Scientist: The target is the HPr-rel-A system PqqD family protein from Actinomycetes, with this sequence: MTLRLHAEVCTADTDYGTVLLDQRTGAFWQLNPTAALAVRRLLDGDTAEQAATAMATAFDVGPDDALTDVLELVDQLRAAGLVSP

The starting binder is a nanobody, numbered sequentially along its chain: EVQLVESGGGLVQPGGSLRLSCAASGFSIYRRTMYWVRQAPGKGLEWVSEIKRGSGTTKYPQSVRGRFTISRDNAKNTLYLQMNSLRPEDTAVYYCAKENVFIYEPDDPWSRIVRGQGTLVTVSS

All structures and binding outcomes here are computational predictions, not experimental observations.

The first round changes the binder's Ile103 to Phe, in CDR3. How does it fare?

Colleague: It ranks far worse. Ile103 rests against the target's Trp29, Leu31, Gln76 and Leu77, a mostly hydrophobic patch. The Phe variant has no reliably predicted binding arrangement, so its contacts cannot explain the result. The starting design remains the parent sequence.

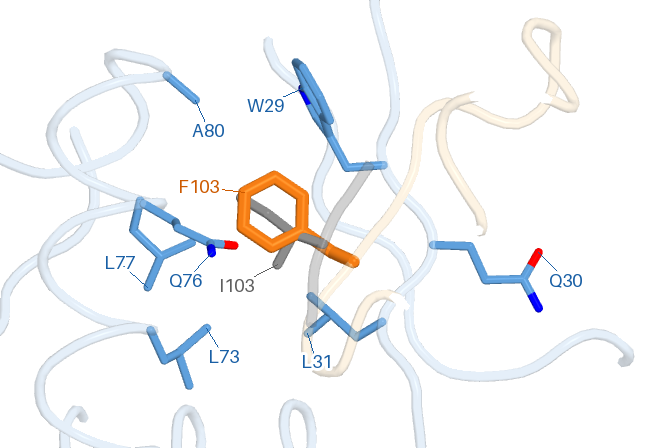
Ile103 to Phe near target Trp29, Leu31, Gln76 and Leu77, with the old side chain gray, the new one orange and target residues blue. These views use one predicted model apiece and draw its polar contacts as dashes; some don't hold up in repeat predictions, and the text doesn't count them.

Scientist: What about Arg31 to His together with Arg32 to Pro, in CDR1?

Colleague: The predicted effect is strongly negative, and the pair is dropped. Arg31 forms salt bridges with the target's Asp65 and Asp69, and Arg32 with its Asp69 and Glu72. The variant cannot be placed with confidence. Losing positive charge opposite this acidic helix is a likely cause, though proline may also distort the loop.

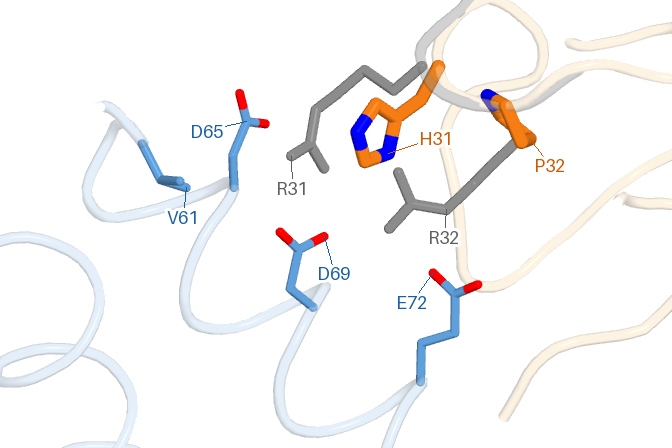
Arg31 to His and Arg32 to Pro, overlaid on the parent's pose near target Asp65, Asp69 and Glu72.

Scientist: And Arg31 to Phe by itself?

Colleague: That is predicted to diminish binding greatly and leaves the complex uncertain, so Arg31 stays. An aromatic ring cannot replace the salt bridges to target Asp65 and Asp69, and the binder's Arg32 apparently does not compensate.

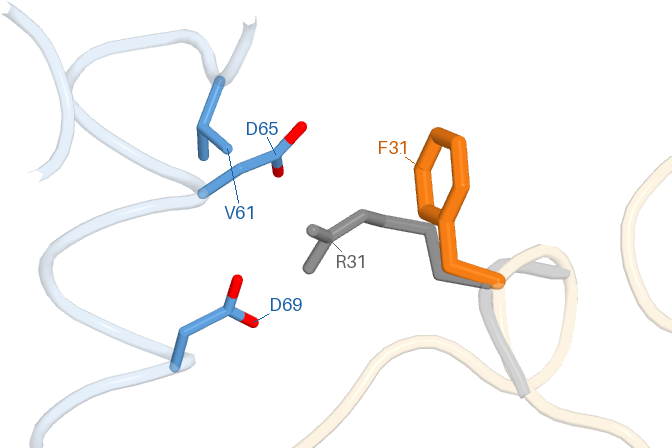
Arg31 to Phe, overlaid on the parent's pose near target Val61, Asp65 and Asp69.

Scientist: Back in CDR3, what does Glu105 to Asn do?

Colleague: It ranks better and joins the parent sequence. Glu105 lies against the target's Ala27 and Trp29, whereas Asn touches only Trp29. Since it adds no contact, the benefit may come from removing a negative charge beside a fairly nonpolar strand surface.

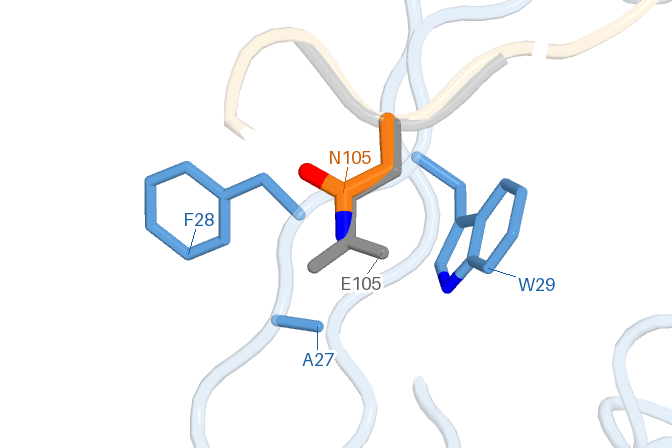
Glu105 to Asn beside target Ala27, Phe28 and Trp29.

Scientist: How does Phe102 to Tyr, in the same loop, compare?

Colleague: It ranks worse, so Phe stays. Phe102 sits among the target's Ala35, Asp69, Glu72, Leu73 and Gln76, with a backbone-to-backbone hydrogen bond to Asn32. Tyr keeps that bond, adds another to target Asp69 and touches Thr34, but loses Glu72. The extra hydrogen bond perhaps does not repay the cost of burying a hydroxyl.

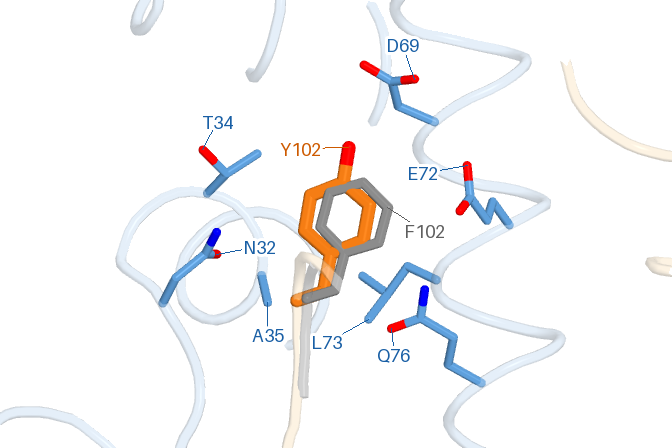
Phe102 to Tyr among target Asn32, Thr34, Ala35, Asp69, Glu72 and Leu73.

Scientist: And Phe102 to Ser?

Colleague: The predicted effect is negative and large, with no dependable placement on the target. Serine is small and polar, so it probably leaves empty the space that the ring fills between the target's helices. The change is set aside.

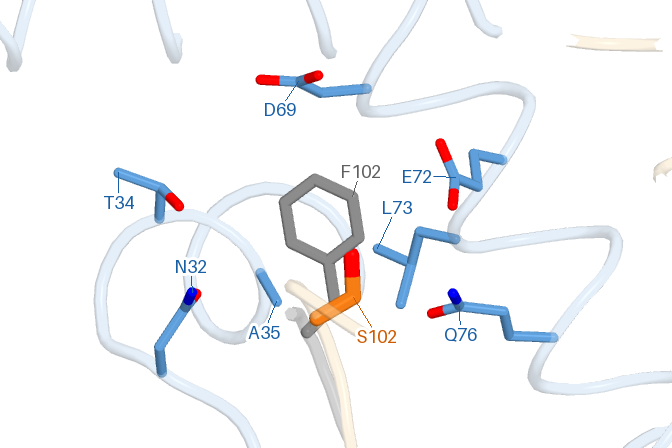
Phe102 to Ser among target Asn32, Ala35, Asp69, Leu73 and Gln76.

Scientist: What happens with Asn105 to Asp?

Colleague: It ranks far worse, and Asn is retained. Asp still touches target Trp29, but the binder's Ile103 and Ser111 lose their contacts with that residue, and its Val2 loses a backbone hydrogen bond to target Asp75. Asp and Asn are nearly the same shape, and Glu also ranks below Asn, which suggests that negative charge is unwelcome here.

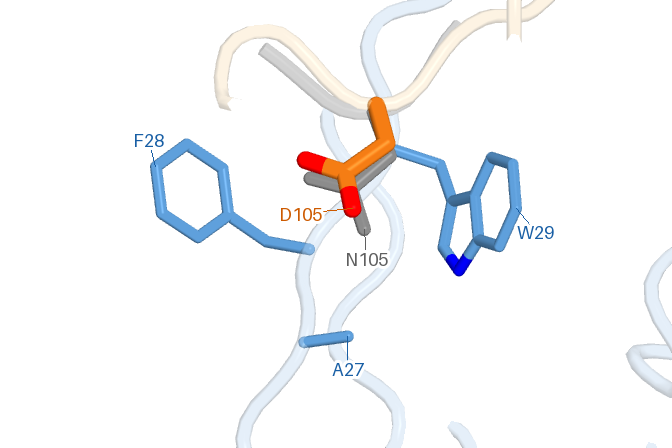
Asn105 to Asp beside target Ala27, Phe28 and Trp29.

Scientist: Further along CDR3, how about Ser111 to Ala?

Colleague: It is predicted to diminish binding sharply and is not kept. Ser111 leans on target Trp29, while the Ala variant yields no trustworthy complex. Only a hydroxyl is removed. It might help hold the loop's shape, but the target contacts do not explain so large a loss.

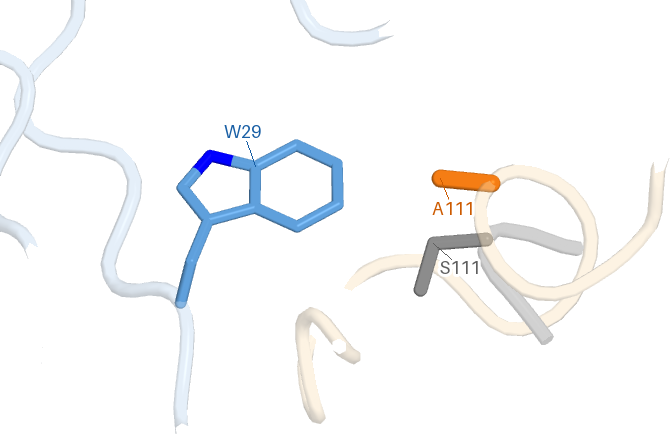
Ser111 to Ala next to target Trp29.

Scientist: What does Lys98 to Tyr do, at the base of CDR3?

Colleague: That ranks far worse, so Lys stays. Lys98 makes a salt bridge with target Glu72, and with Tyr the binder's position becomes uncertain. A neutral ring cannot supply that charge pairing, and its bulk may also crowd the loop.

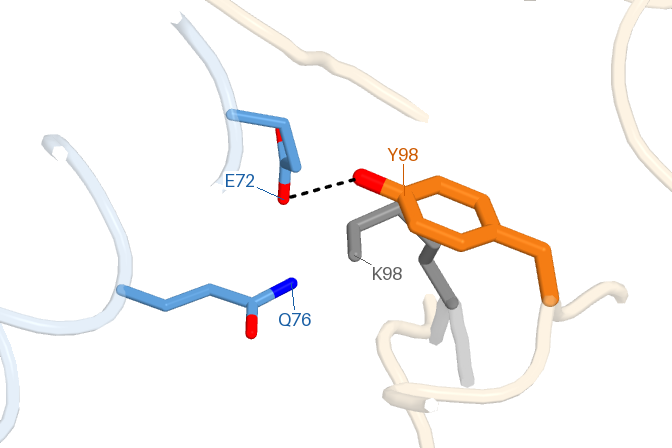
Lys98 to Tyr near target Glu72 and Gln76.

Scientist: This round combines Phe27 to Thr and Arg31 to Lys, both in CDR1. What is the outcome?

Colleague: The predicted effect is strongly negative, and neither is adopted. Phe27 only grazes the target's Thr68 and Glu72, and Thr grazes just Glu72. Lys31 keeps the salt bridge to target Asp65 but loses the one to Asp69. A new backbone hydrogen bond from binder Ile103 to target Gln76 does not offset the damage. Arginine's broad charged tip may span two acids better, but losing the Phe27 ring could matter too.

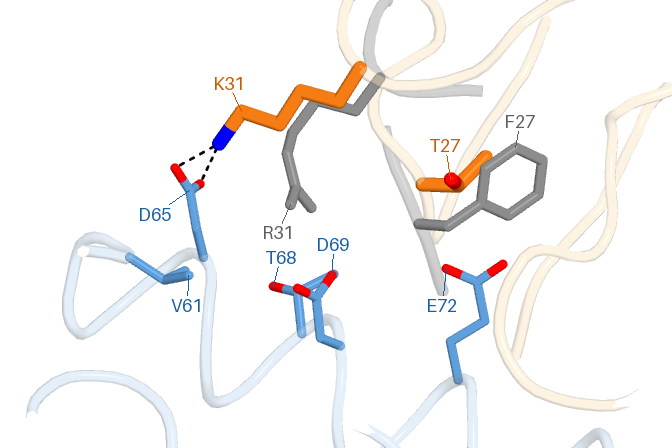
Phe27 to Thr and Arg31 to Lys near target Asp65, Thr68, Asp69 and Glu72.

Scientist: What about Ile103 to Phe on the current parent sequence?

Colleague: This time it is predicted to boost binding, and it is carried forward. Phe keeps the contacts with the target's Trp29, Leu31, Gln76 and Leu77 and also reaches Leu73 and Ala80, apparently filling the hydrophobic patch more fully. The only difference from the first round is Asn instead of Glu at binder position 105, so the value of the ring depends on that nearby residue.

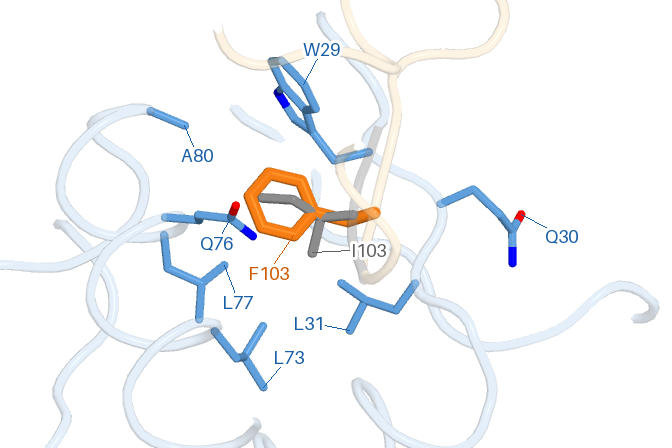
Ile103 to Phe among target Trp29, Leu31, Leu73, Gln76, Leu77 and Ala80.

Scientist: Next door, how does Phe102 to Asp fare?

Colleague: It ranks far worse and is discarded. The backbone bond to target Asn32 survives, as do the contacts with Ala35 and Leu73, but those with Asp69 and Glu72 vanish. A carboxylate is probably repelled by those two acids. Together with Tyr and Ser, this points to a need for a large nonpolar side chain.

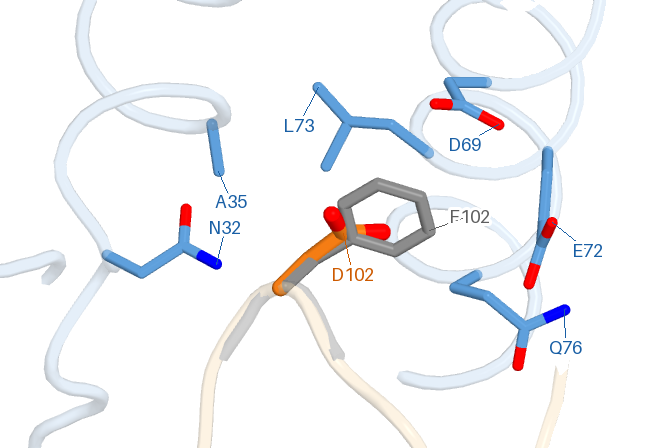
Phe102 to Asp among target Asn32, Ala35, Asp69, Glu72 and Leu73.

Scientist: What comes of Arg53 to Ser in CDR2 with Val101 to Pro in CDR3?

Colleague: The predicted effect is positive, and both enter the parent sequence. Neither Arg nor Ser at position 53 has a lasting contact with the target, and Pro101 keeps Val's backbone hydrogen bond to target Asn32. The contacts therefore leave the gain unexplained. Proline may stiffen the loop in a useful shape, but neither change can be credited alone.

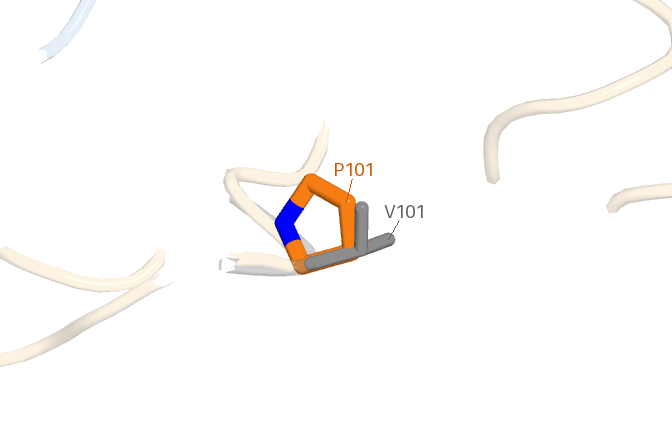
Val101 to Pro, with no target residue near enough to be drawn.

Scientist: And Lys98 to Arg along with Asn105 to Ile?

Colleague: That pair ranks far worse, leaving the parent sequence as it is. Arg98 keeps the salt bridge to target Glu72 but not Lys's close packing against it, and Ile105 still touches target Trp29. Elsewhere, binder Val2 loses its hydrogen bond to target Asp75, and binder Phe103 loses contact with target Ala80 and Leu82. The binder may sit differently, and either change could be responsible.

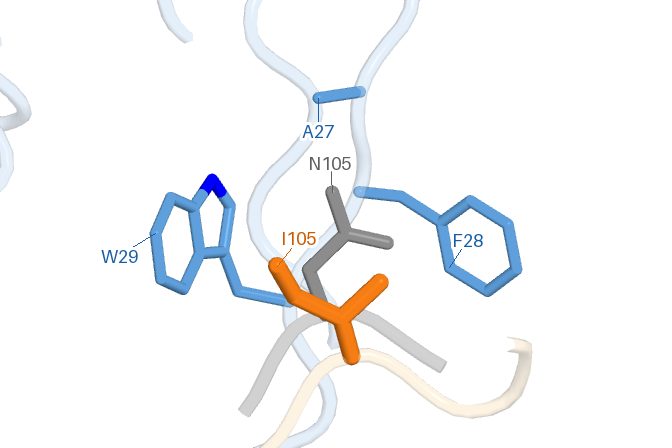
Asn105 to Ile beside target Ala27, Phe28 and Trp29.

Scientist: How about Arg31 to His combined with Tyr104 to Val, in CDR3?

Colleague: They are predicted to diminish binding severely, and both are rejected. In the parent sequence, Tyr104 lies against target Gln30 and pairs with it backbone to backbone, while Arg31 bridges target Asp65 and Asp69. No convincing arrangement emerges for the variant. The shorter, mostly neutral histidine probably cannot keep those bridges, though Val's share of the loss is unknown.

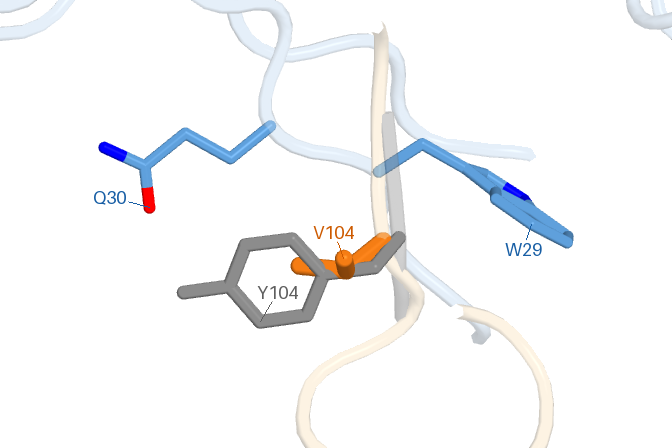
Tyr104 to Val beside target Trp29 and Gln30.

Scientist: What does the binder's Ile29 to Phe do in CDR1?

Colleague: It ranks better and becomes part of the parent sequence. Neither side chain touches the target consistently, but the neighbors gain contacts. Binder Phe27 now settles against target Glu72, and binder Ser28 and Tyr30 both form hydrogen bonds to target Asp65. The larger ring plausibly reshapes CDR1 so that it meets the acidic helix more closely.

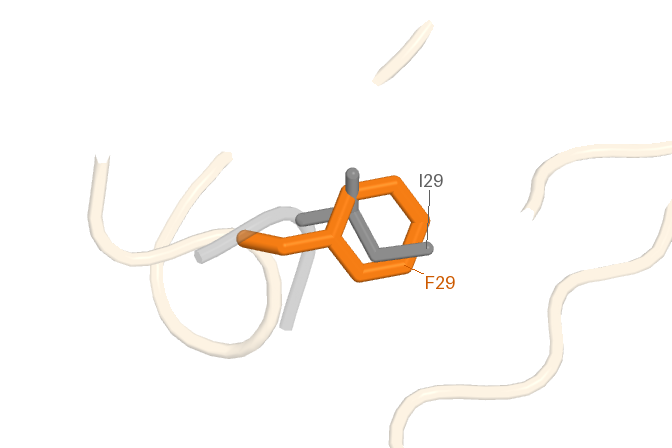
Ile29 to Phe in the binder, with no target residue within drawing range.

Scientist: And Tyr104 to His?

Colleague: The predicted effect is about neutral, so Tyr stays. His keeps both the backbone pairing and the packing with target Gln30. That suggests the backbone bond matters more here than the particular ring.

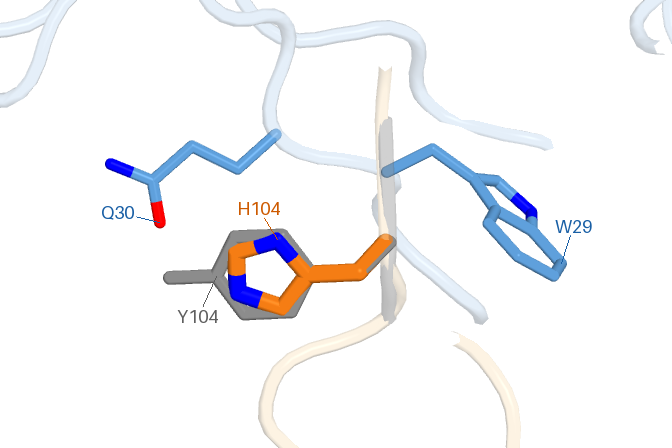
Tyr104 to His beside target Trp29 and Gln30.

Scientist: What about Arg31 to Gly with Ser111 to Thr?

Colleague: The combination ranks worse and is not carried forward. Gly31 has no stable contact with the target, so the salt bridges to Asp65 and Asp69 go, as does the hydrogen bond from binder Ser28 to target Asp65. Thr111 still rests on target Trp29. The lost contacts point toward Gly as the cause, although Thr may contribute.

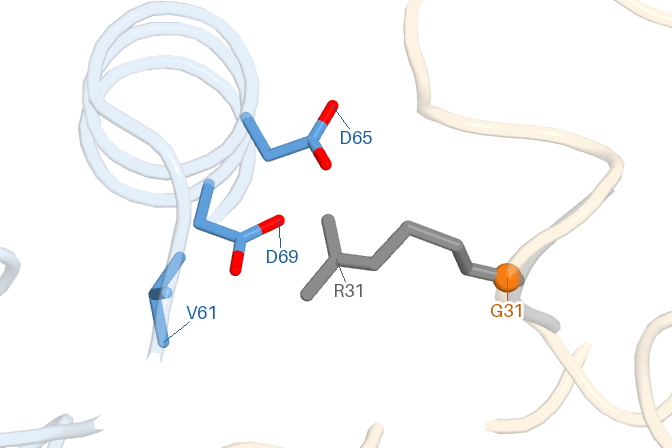
Arg31 to Gly near target Val61, Asp65 and Asp69.

Scientist: Which design ranks best overall?

Colleague: The one carrying Ile29 to Phe, Arg53 to Ser, Val101 to Pro, Ile103 to Phe and Glu105 to Asn. It ranks far better than the start, and its interface is predicted with confidence. Its sequence is: EVQLVESGGGLVQPGGSLRLSCAASGFSFYRRTMYWVRQAPGKGLEWVSEIKSGSGTTKYPQSVRGRFTISRDNAKNTLYLQMNSLRPEDTAVYYCAKENPFFYNPDDPWSRIVRGQGTLVTVSS

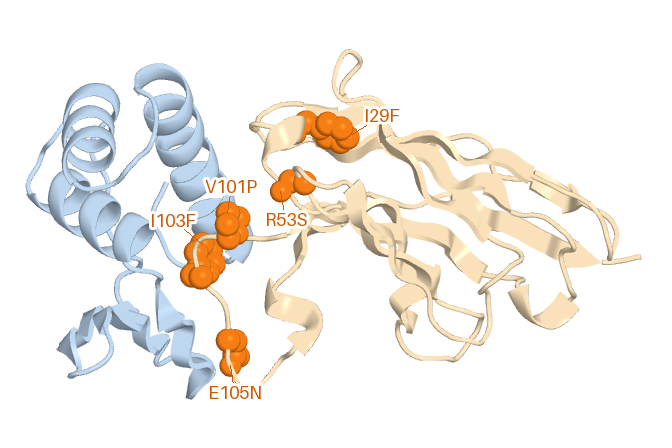
The whole final complex, with the target pale blue, the binder pale orange and the side chains that differ from the start as orange spheres.

Scientist: So what does this target want from a binder?

Colleague: The predictions favor positive charge facing the target's acidic helix at Asp65, Asp69 and Glu72, supplied by the binder's Arg31, Arg32 and Lys98. Binder Phe29 seems to help indirectly, bringing its CDR1 neighbors into contact with the same helix.

They also favor a hydrophobic center in CDR3, with Phe102 between target Ala35 and Leu73, and Phe103 spanning the patch from target Trp29 to Ala80. Phe103 is favored with neutral Asn at binder position 105, but not with Glu. Binder position 104 pairs with the backbone of target Gln30 and accepts Tyr or His, while Ser111 is worth keeping against target Trp29. The binder's Ser53 and Pro101 are supported only as a pair.

On the binder, the predictions argue against replacing the three basic residues, putting an acid at 102 or 105, shrinking Phe102 or giving it a hydroxyl, and removing the hydroxyl of Ser111. Even swaps between Lys and Arg deserve caution, though both appear only alongside another change.